A nanobody against a MarR family regulator

How do you hold a surface that is oily in one place and charged right next door? Our target, a MarR family transcriptional regulator, offers helices bearing aromatic and basic side chains, beside strands and a loop rich in valine and proline. A binder has to cover the nonpolar parts without stranding the charges.

The target sequence is: MNNIDPVELTKGLPGIPCPIAKTLDVISTKWTFLIIRDLLIEGTLRFSDLQKSMDGISPKTLSLRLKELESQGIITRKVYPEVPPRVEYTLTDKGKQLEGIFIELKRFGLSL

The starting nanobody is: EVQLVESGGGLVQAGGSLRLSCVASGIDIEDFTMAWYRQPPGNERDWVATIVDDVIGYADSVKGRFTVSRDNAKNTLYLQMNSLEPEDTATYYCWDEDIDIWGQGTLVTVSS

Here is the predicted structure of the unmutated complex.
């Protein structure tokens, strides 16, 4: 288990966000968190799979969140040129690194 | 609310051409898997074409005669139909595969 010096967590530079704040920008919304969770569990999903698991999400919101995660390098969107073509979503290696963070967030949440 | 509205159907002689339009609202079609289907009188809906990103697939029966395209500024999906045959007579539907939403259809009748 790595020990992190709390003083290092508070270091900031003018105009440059801290590393924790950058992580929060990735996982800050309920929908983004659930997308990453579902992909960690299932590996590969389609748009309709994600929409069904996230009751109440609009297609526009889901599309926007997926585009954000893709632009951040957290997920990959693959178009398979089959007949007819299909689209699937998976986590990148970078995205899979979030698994440990999700486990610790769950552990803390259970203590509340 | 997501809506798809087809237009451009009509009566055309065999060998002729027709362009169908599908105007979308509530989504940006460039972000979704969009398709054309057709339902000949008394038959099931048959796949015609699918476009997602820059990947396009066509049913064998229309390949070389039909072209699907998008105009993202107008949020409109097109189906250009050339060398029409009486067997192309059908109601043509626009479909968003990702969210399973259909338009109401536009009738194409090809006379000999």
């Amino acid at each position: 288990m790595n020990n992190i010096d709390p003083v290092e967590l508070t270091k900031g530079l003018p105009g440059i966000p801290c590393p924790i704040a950058k992580t929060l920008d990735v996982i800050s919304t309920k929908w983004t968190f659930l997308i990453i969770r579902d992909l960690l569990i299932e590996g590969t999903l389609r748009f309709s799979d994600l929409q069904k698991s996230m009751d109440g999400i609009s297609p526009k919101t889901l599309s926007l969140r997926l585009k954000e995660l893709e632009s951040q390098g957290i997920i990959t969107r693959k178009v398979y040129p089959e007949v007819p073509p299909r689209v699937e979503y998976t986590l990148t290696d970078k995205g899979k690194q979030l698994e440990g963070i999700f486990i610790e967030l769950k552990r803390f949440g259970l203590s509340l | 609310e997501v809506q798809l509205v087809e237009s451009g159907g009509g009566l055309v002689q065999a060998g002729g051409s027709l362009r169908l339009s599908c105007v979308a609202s509530g989504i940006d079609i460039e972000d979704f898997t969009m398709a054309w289907y057709r339902q000949p009188p008394g038959n099931e809906r048959d796949w015609v074409a699918t476009i997602v990103d820059d990947v396009i697939g066509y049913a064998d029966s229309v390949k070389g005669r039909f072209t699907v395209s998008r105009d993202n500024a107008k949020n409109t999906l097109y189906l250009q139909m050339n060398s029409l045959e009486p067997e192309d007579t059908a109601t043509y539907y626009c479909w968003d595969e990702d969210i399973d939403i259909w338009g109401q259809g536009t009738l194409v009748t090809v006379s000999s």

Numbering runs sequentially along each chain, with no antibody scheme. Every structure and effect here is computed, and none has been confirmed by experiment. Each mutant is built on the best design so far, the incumbent, and compared with it.

We begin with T to Q at position 33 in CDR1 and E to Y at position 97 in CDR3. This mutant is predicted to be a far worse binder than the incumbent. T33 only grazed the target's V87, while E97 formed a salt bridge with the target's R46. Tyrosine cannot supply that charge, but the mutant has no reliable placement, so the cause stays open.

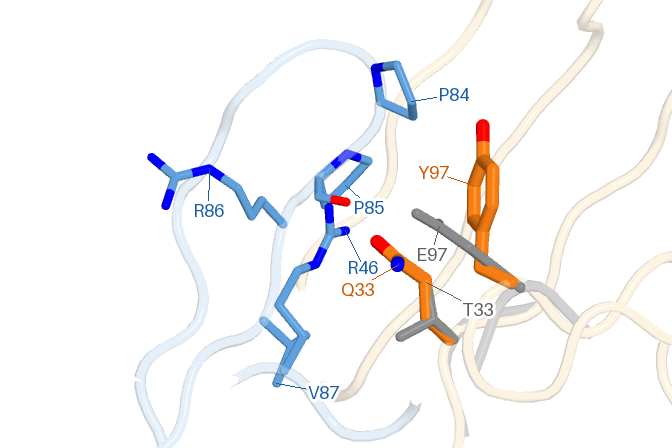
The replacements at 33 and 97 near target R46 and V87, with old side chains gray, new ones orange and target residues blue. Only one of the repeated predictions is pictured each time, with dashes for its possible hydrogen bonds; the text follows the consensus of the predictions, so the two can differ.

Next come D to L at position 31 and F to T at position 32 in CDR1, with I to F at position 56 in CDR2. The predicted interaction suffers badly. D31 paired with the target's K67, F32 lay against its F47, P59 and S63, and I56 had no steady partner. No dependable complex emerges, perhaps because a charge pair and an aromatic ring vanish together.

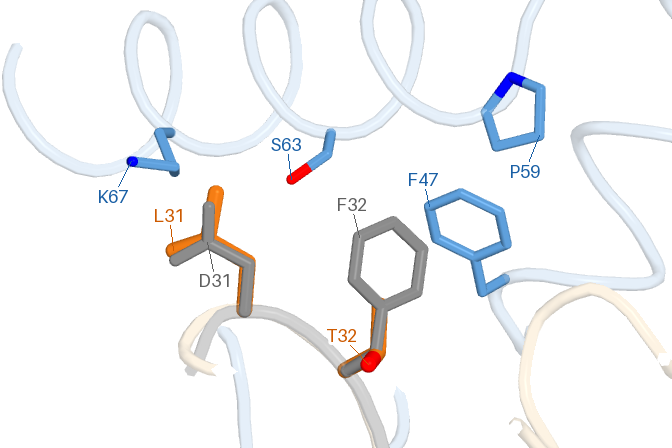
D to L at 31 and F to T at 32, overlaid on the earlier pose, with target F47, P59, S63 and K67.

In CDR3, D to Q at position 98 and I to F at position 99 produce a large loss in predicted binding. Both original residues touched the target's F47, and I99 also reached its P59. A rigid ring may fit poorly there, though the mutant's position is too uncertain to tell.

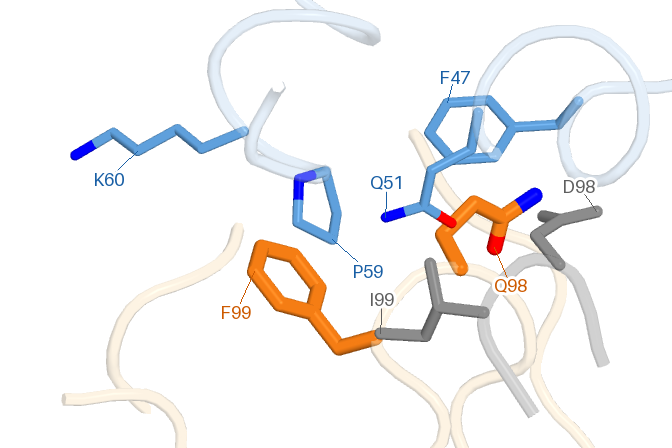
The replacements at 98 and 99, with target F47, Q51 and P59.

After G to S at position 26 and D to Y at position 31, both in CDR1, the binder is predicted to bind more tightly. Position 26 just brushes the target's K60 either way. Y31 gives up the salt bridge but lies against the target's F47, S63, K67, R77 and Y89, with a backbone hydrogen bond to R77 and a hydrogen bond to Y89. A ring with a polar tip suits such mixed surroundings and plausibly explains the gain, although it is not tested alone. Both replacements go forward.

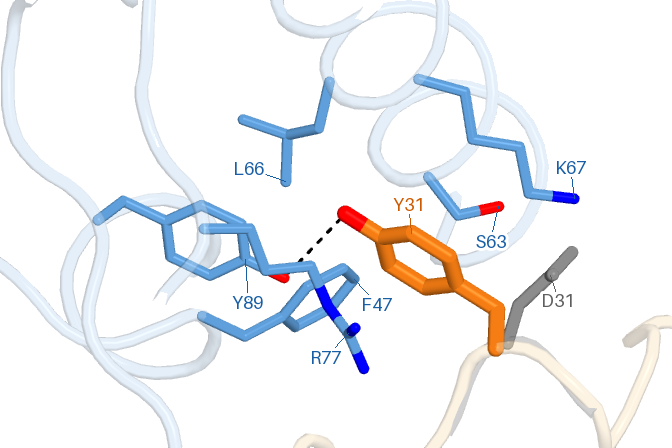
D to Y at 31, among target F47, S63, K67, R77 and Y89.

F to Y at position 32 and I to V at position 99 are expected to make binding much weaker. Both original side chains met the target's F47 and P59. An added hydroxyl may be awkward to bury there, and valine covers less surface, but we get no trustworthy structure to check.

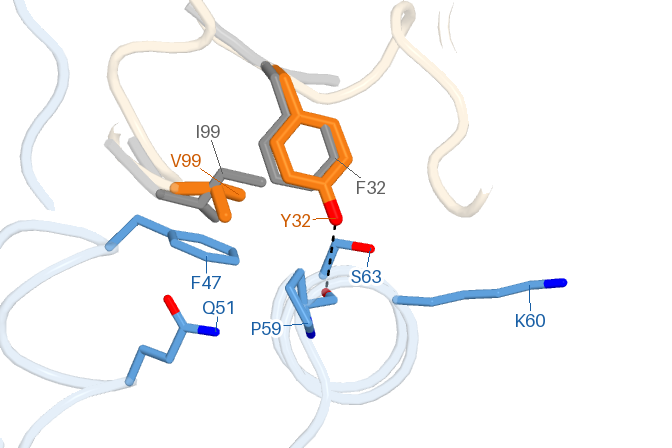
The replacements at 32 and 99, with target F47, P59 and S63.

Now take V to I at position 55, G to T at position 57 and Y to F at position 58, in CDR2. The mutant is a better predicted binder than the incumbent. G57 hardly reached the target's P85, whereas T57 rests on V83 and P85. I55 keeps the target's V79 and P85 but loses P81, and position 58 still only skims V83. Elsewhere, binder T50 gains target P84 and binder F32 loses target P59. Fuller coverage of the nonpolar loop may be the advantage, and all three are kept.

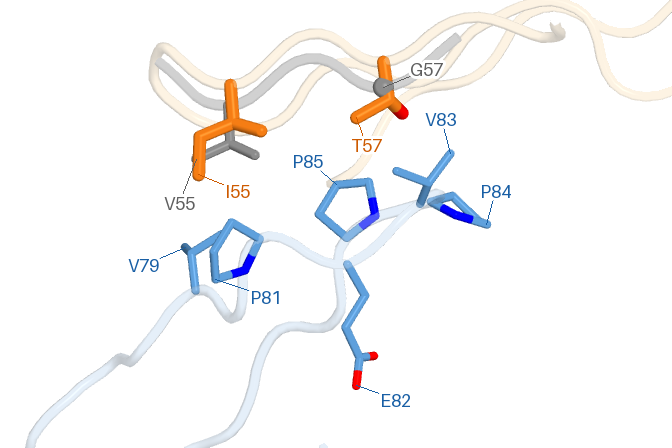
V to I at 55 and G to T at 57, along target V79, V83 and P85.

With S to T at position 26, I to P at position 27 and V to R at position 52, the modelled interaction suffers severely, leaving no credible arrangement. The first two, in CDR1, were peripheral, but V52 in CDR2 nestled against the target's V79, P85 and V87. Arginine may be too long and charged for that patch, and proline could also distort CDR1.

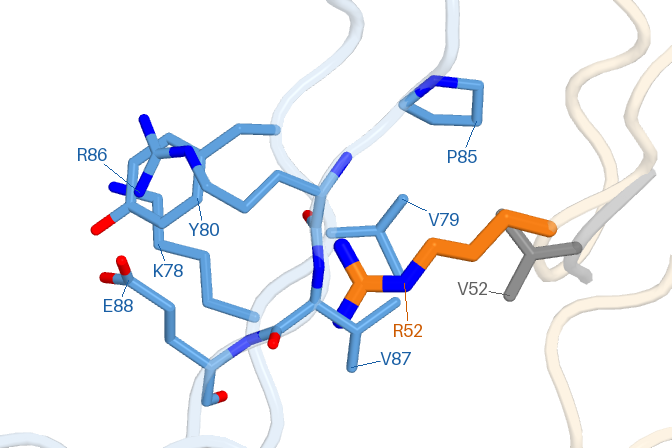
V to R at 52, overlaid on the earlier pose, with target V79, P85 and V87.

Introduced into the incumbent, T to Q at position 57 and E to K at position 97 produce a predicted gain in binding. Q57 retains the target's V83 and P85 and adds a hydrogen bond to the backbone of E82, as a longer arm ending in an amide can. E97 had by now lost its salt bridge and merely grazed the target's P85; K97 leans on P84. Binder W47 and T50 let go of P84, and binder I99 leaves target F47. The new contacts apparently outweigh these losses, and this pair joins the incumbent.

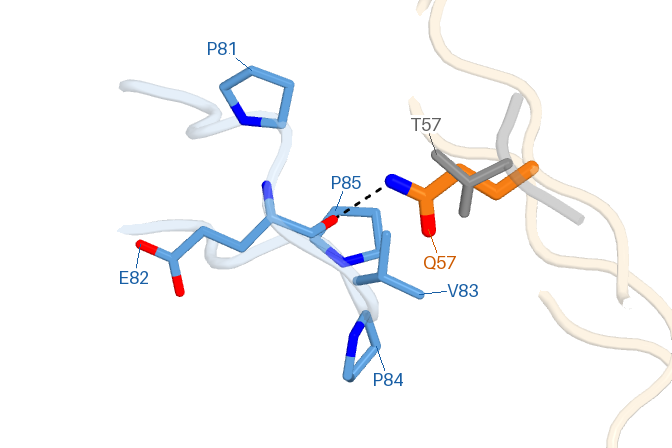
T to Q at 57, beside target E82, V83 and P85.

After Y to G at position 31 and D to V at position 53, the latter in CDR2, the binder is predicted to bind far more loosely. Glycine removes the ring, and valine cannot make the salt bridge D53 had with the target's R77. Either could explain why no convincing complex forms.

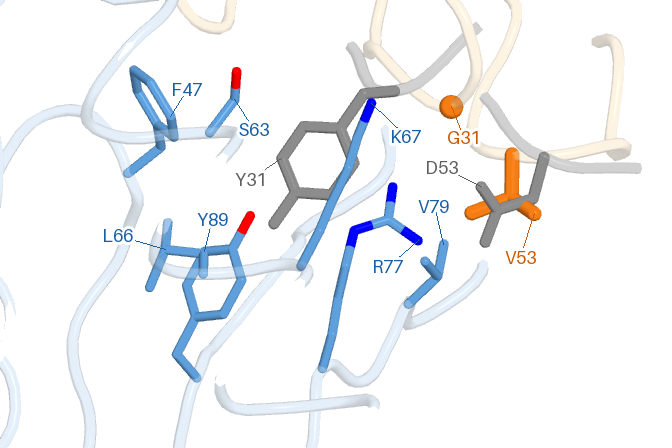
The replacements at 31 and 53, overlaid on the earlier pose, with target K67, R77 and Y89.

Y to D at position 31 and Q to V at position 57 are expected to make binding much weaker. D31 recovers its salt bridge with the target's K67, but binder D28 loses its own, and the tyrosine's broad contact is gone. V57 holds only the target's P85, with no hydrogen bond. Binder F32 and I99 regain some helix contact, while I55 and K97 lose loop contact. The restored charge pair seems poor compensation.

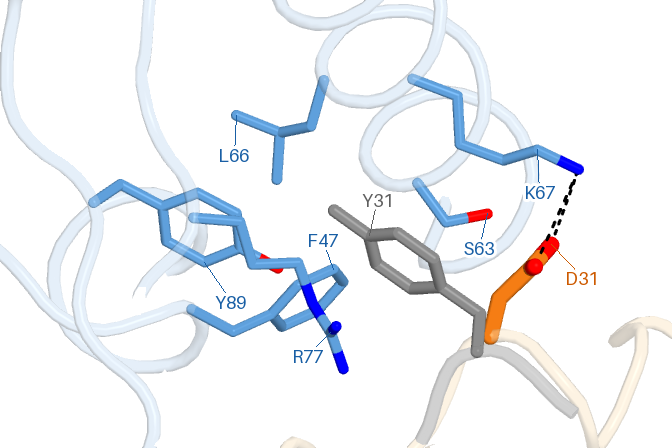
Y to D at 31, with target K67, R77 and Y89.

The mutant with Q to Y at position 57 and K to R at position 97 is predicted to be a much worse binder. Y57 touches the target's P85 but loses V83 and the bond to E82. R97 keeps the target's P84 yet brings its positive charge close to R46. Binder I55 also leaves target V79 and P81, though I99 regains F47. Repulsion and a looser hold on the loop may both contribute.

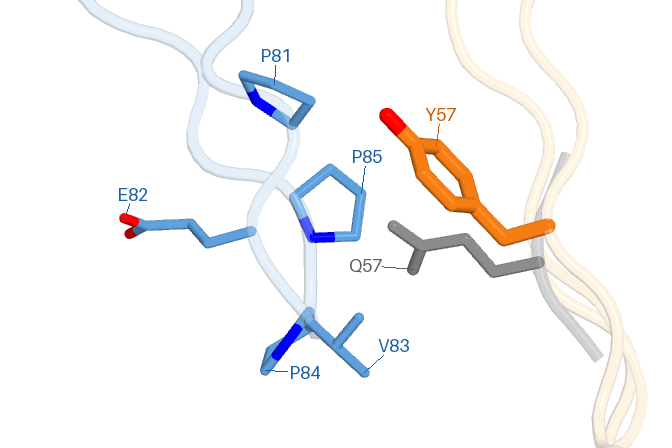
Q to Y at 57, beside target E82, V83 and P85.

Combine F to Y at position 32, T to S at position 33 and D to E at position 53, and the computed interaction suffers heavily. F32 sat against the target's F47 and S63, and T33 contributed little. Glutamate keeps the charge that paired with the target's R77 but moves it farther out. Without a dependable structure, we cannot apportion blame.

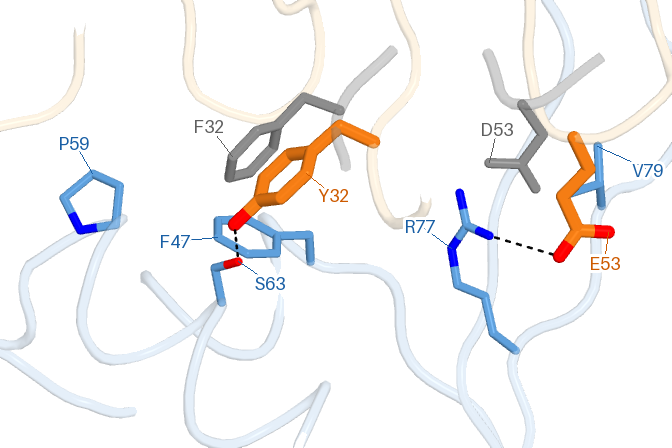
F to Y at 32 and D to E at 53, with target F47, S63 and R77.

In CDR2, V to D at position 52 and D to E at position 53 produce a steep loss in predicted binding, with no settled placement. Aspartate puts a charge where valine met the target's V79 and P85, probably a costly burial, and the longer acid at 53 may be mismatched to the target's R77.

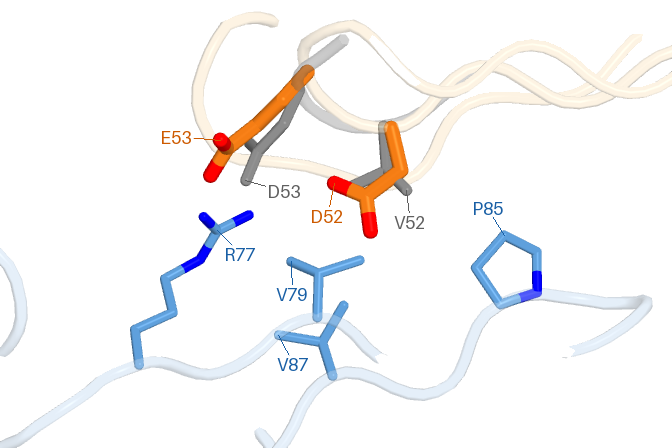
The replacements at 52 and 53, overlaid on the earlier pose, with target R77, V79 and P85.

After V to I at position 52, I to L at position 55 and I to Y at position 99, the binder is predicted to bind much more loosely. Yet I52 adds the target's V87, L55 trades V79 for P85, and Y99 adds Q51 while keeping P59. These contacts do not explain the drop.

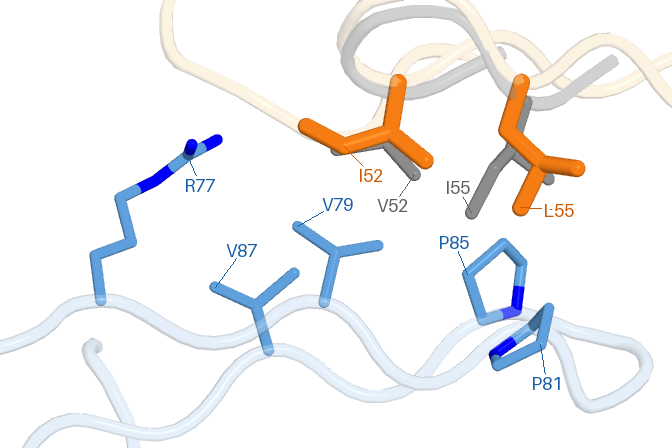
V to I at 52 and I to L at 55, with target V79, P81, P85 and V87.

Y to V at position 31 and I to S at position 99 are expected to make binding far weaker. V31 preserves only the backbone hydrogen bond to the target's R77, and S99 still touches P59, with a smaller, polar side chain. Lost nonpolar coverage is a reasonable explanation.

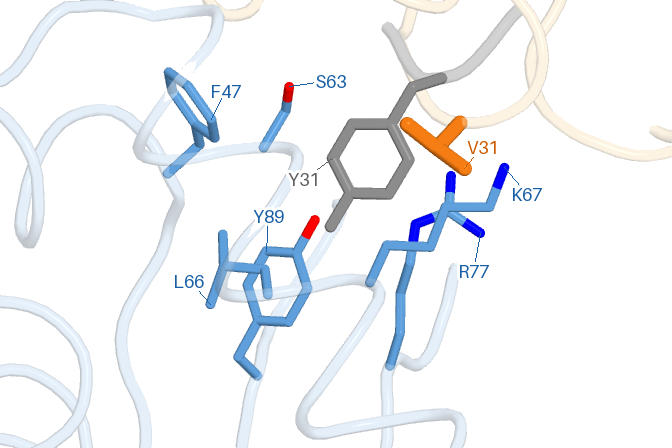
Y to V at 31, with target F47, R77 and Y89.

With S to N at position 26 and Y to M at position 31, we have a worse predicted binder, though the fall is less steep. N26 stays marginal, near the target's K60. M31 lies against the target's S63, L66, K67 and Y89 and keeps the backbone bond to R77, and binder I99 regains target F47. Methionine seems to fill much of the space, but lacks tyrosine's contact with F47 and hydrogen bond to Y89.

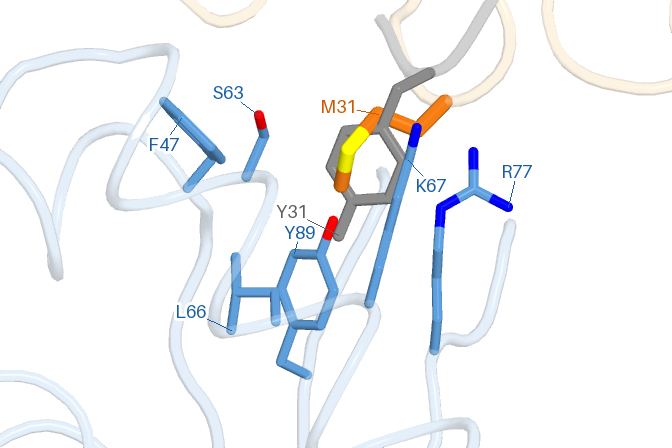
Y to M at 31, with target S63, L66, K67 and Y89.

The best design therefore carries S26, Y31, I55, Q57, F58 and K97. It is predicted to bind far better than the starting nanobody, with a confidently modelled interface.

Its sequence is: EVQLVESGGGLVQAGGSLRLSCVASSIDIEYFTMAWYRQPPGNERDWVATIVDDIIQFADSVKGRFTVSRDNAKNTLYLQMNSLEPEDTATYYCWDKDIDIWGQGTLVTVSS

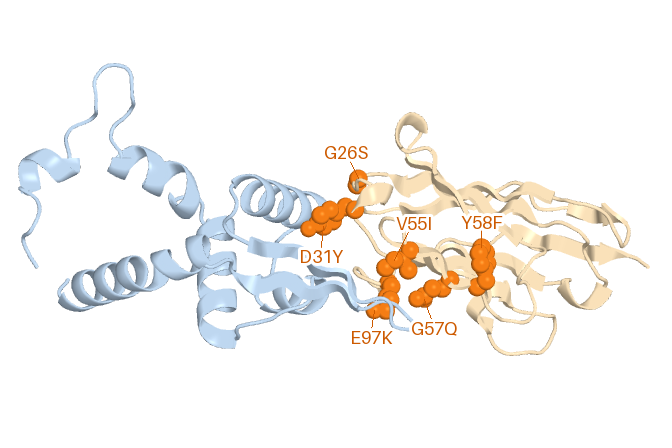
The whole final complex, target pale blue and binder pale orange, with side chains that differ from the start as orange spheres.

So what does this target want? Replacements always came in groups, so individual preferences are inferences. On the target's helices, the predictions favor a large ring with a hydrogen-bonding tip at binder position 31, phenylalanine at 32 against target F47, and isoleucine at 99 against target P59. They favor short acids at binder positions 28 and 53, facing target K67 and R77. Along the target's strand and loop, they favor branched nonpolar side chains at binder positions 52 and 55, glutamine at 57 reaching the backbone of target E82, and lysine at 97 against target P84.

They argue against shrinking binder position 31, adding a hydroxyl at 32, charging 52, lengthening 53, or bringing arginine at 97 close to target R46. Even conservative replacements deserve caution, since modelled binding can fall sharply while contacts appear to grow.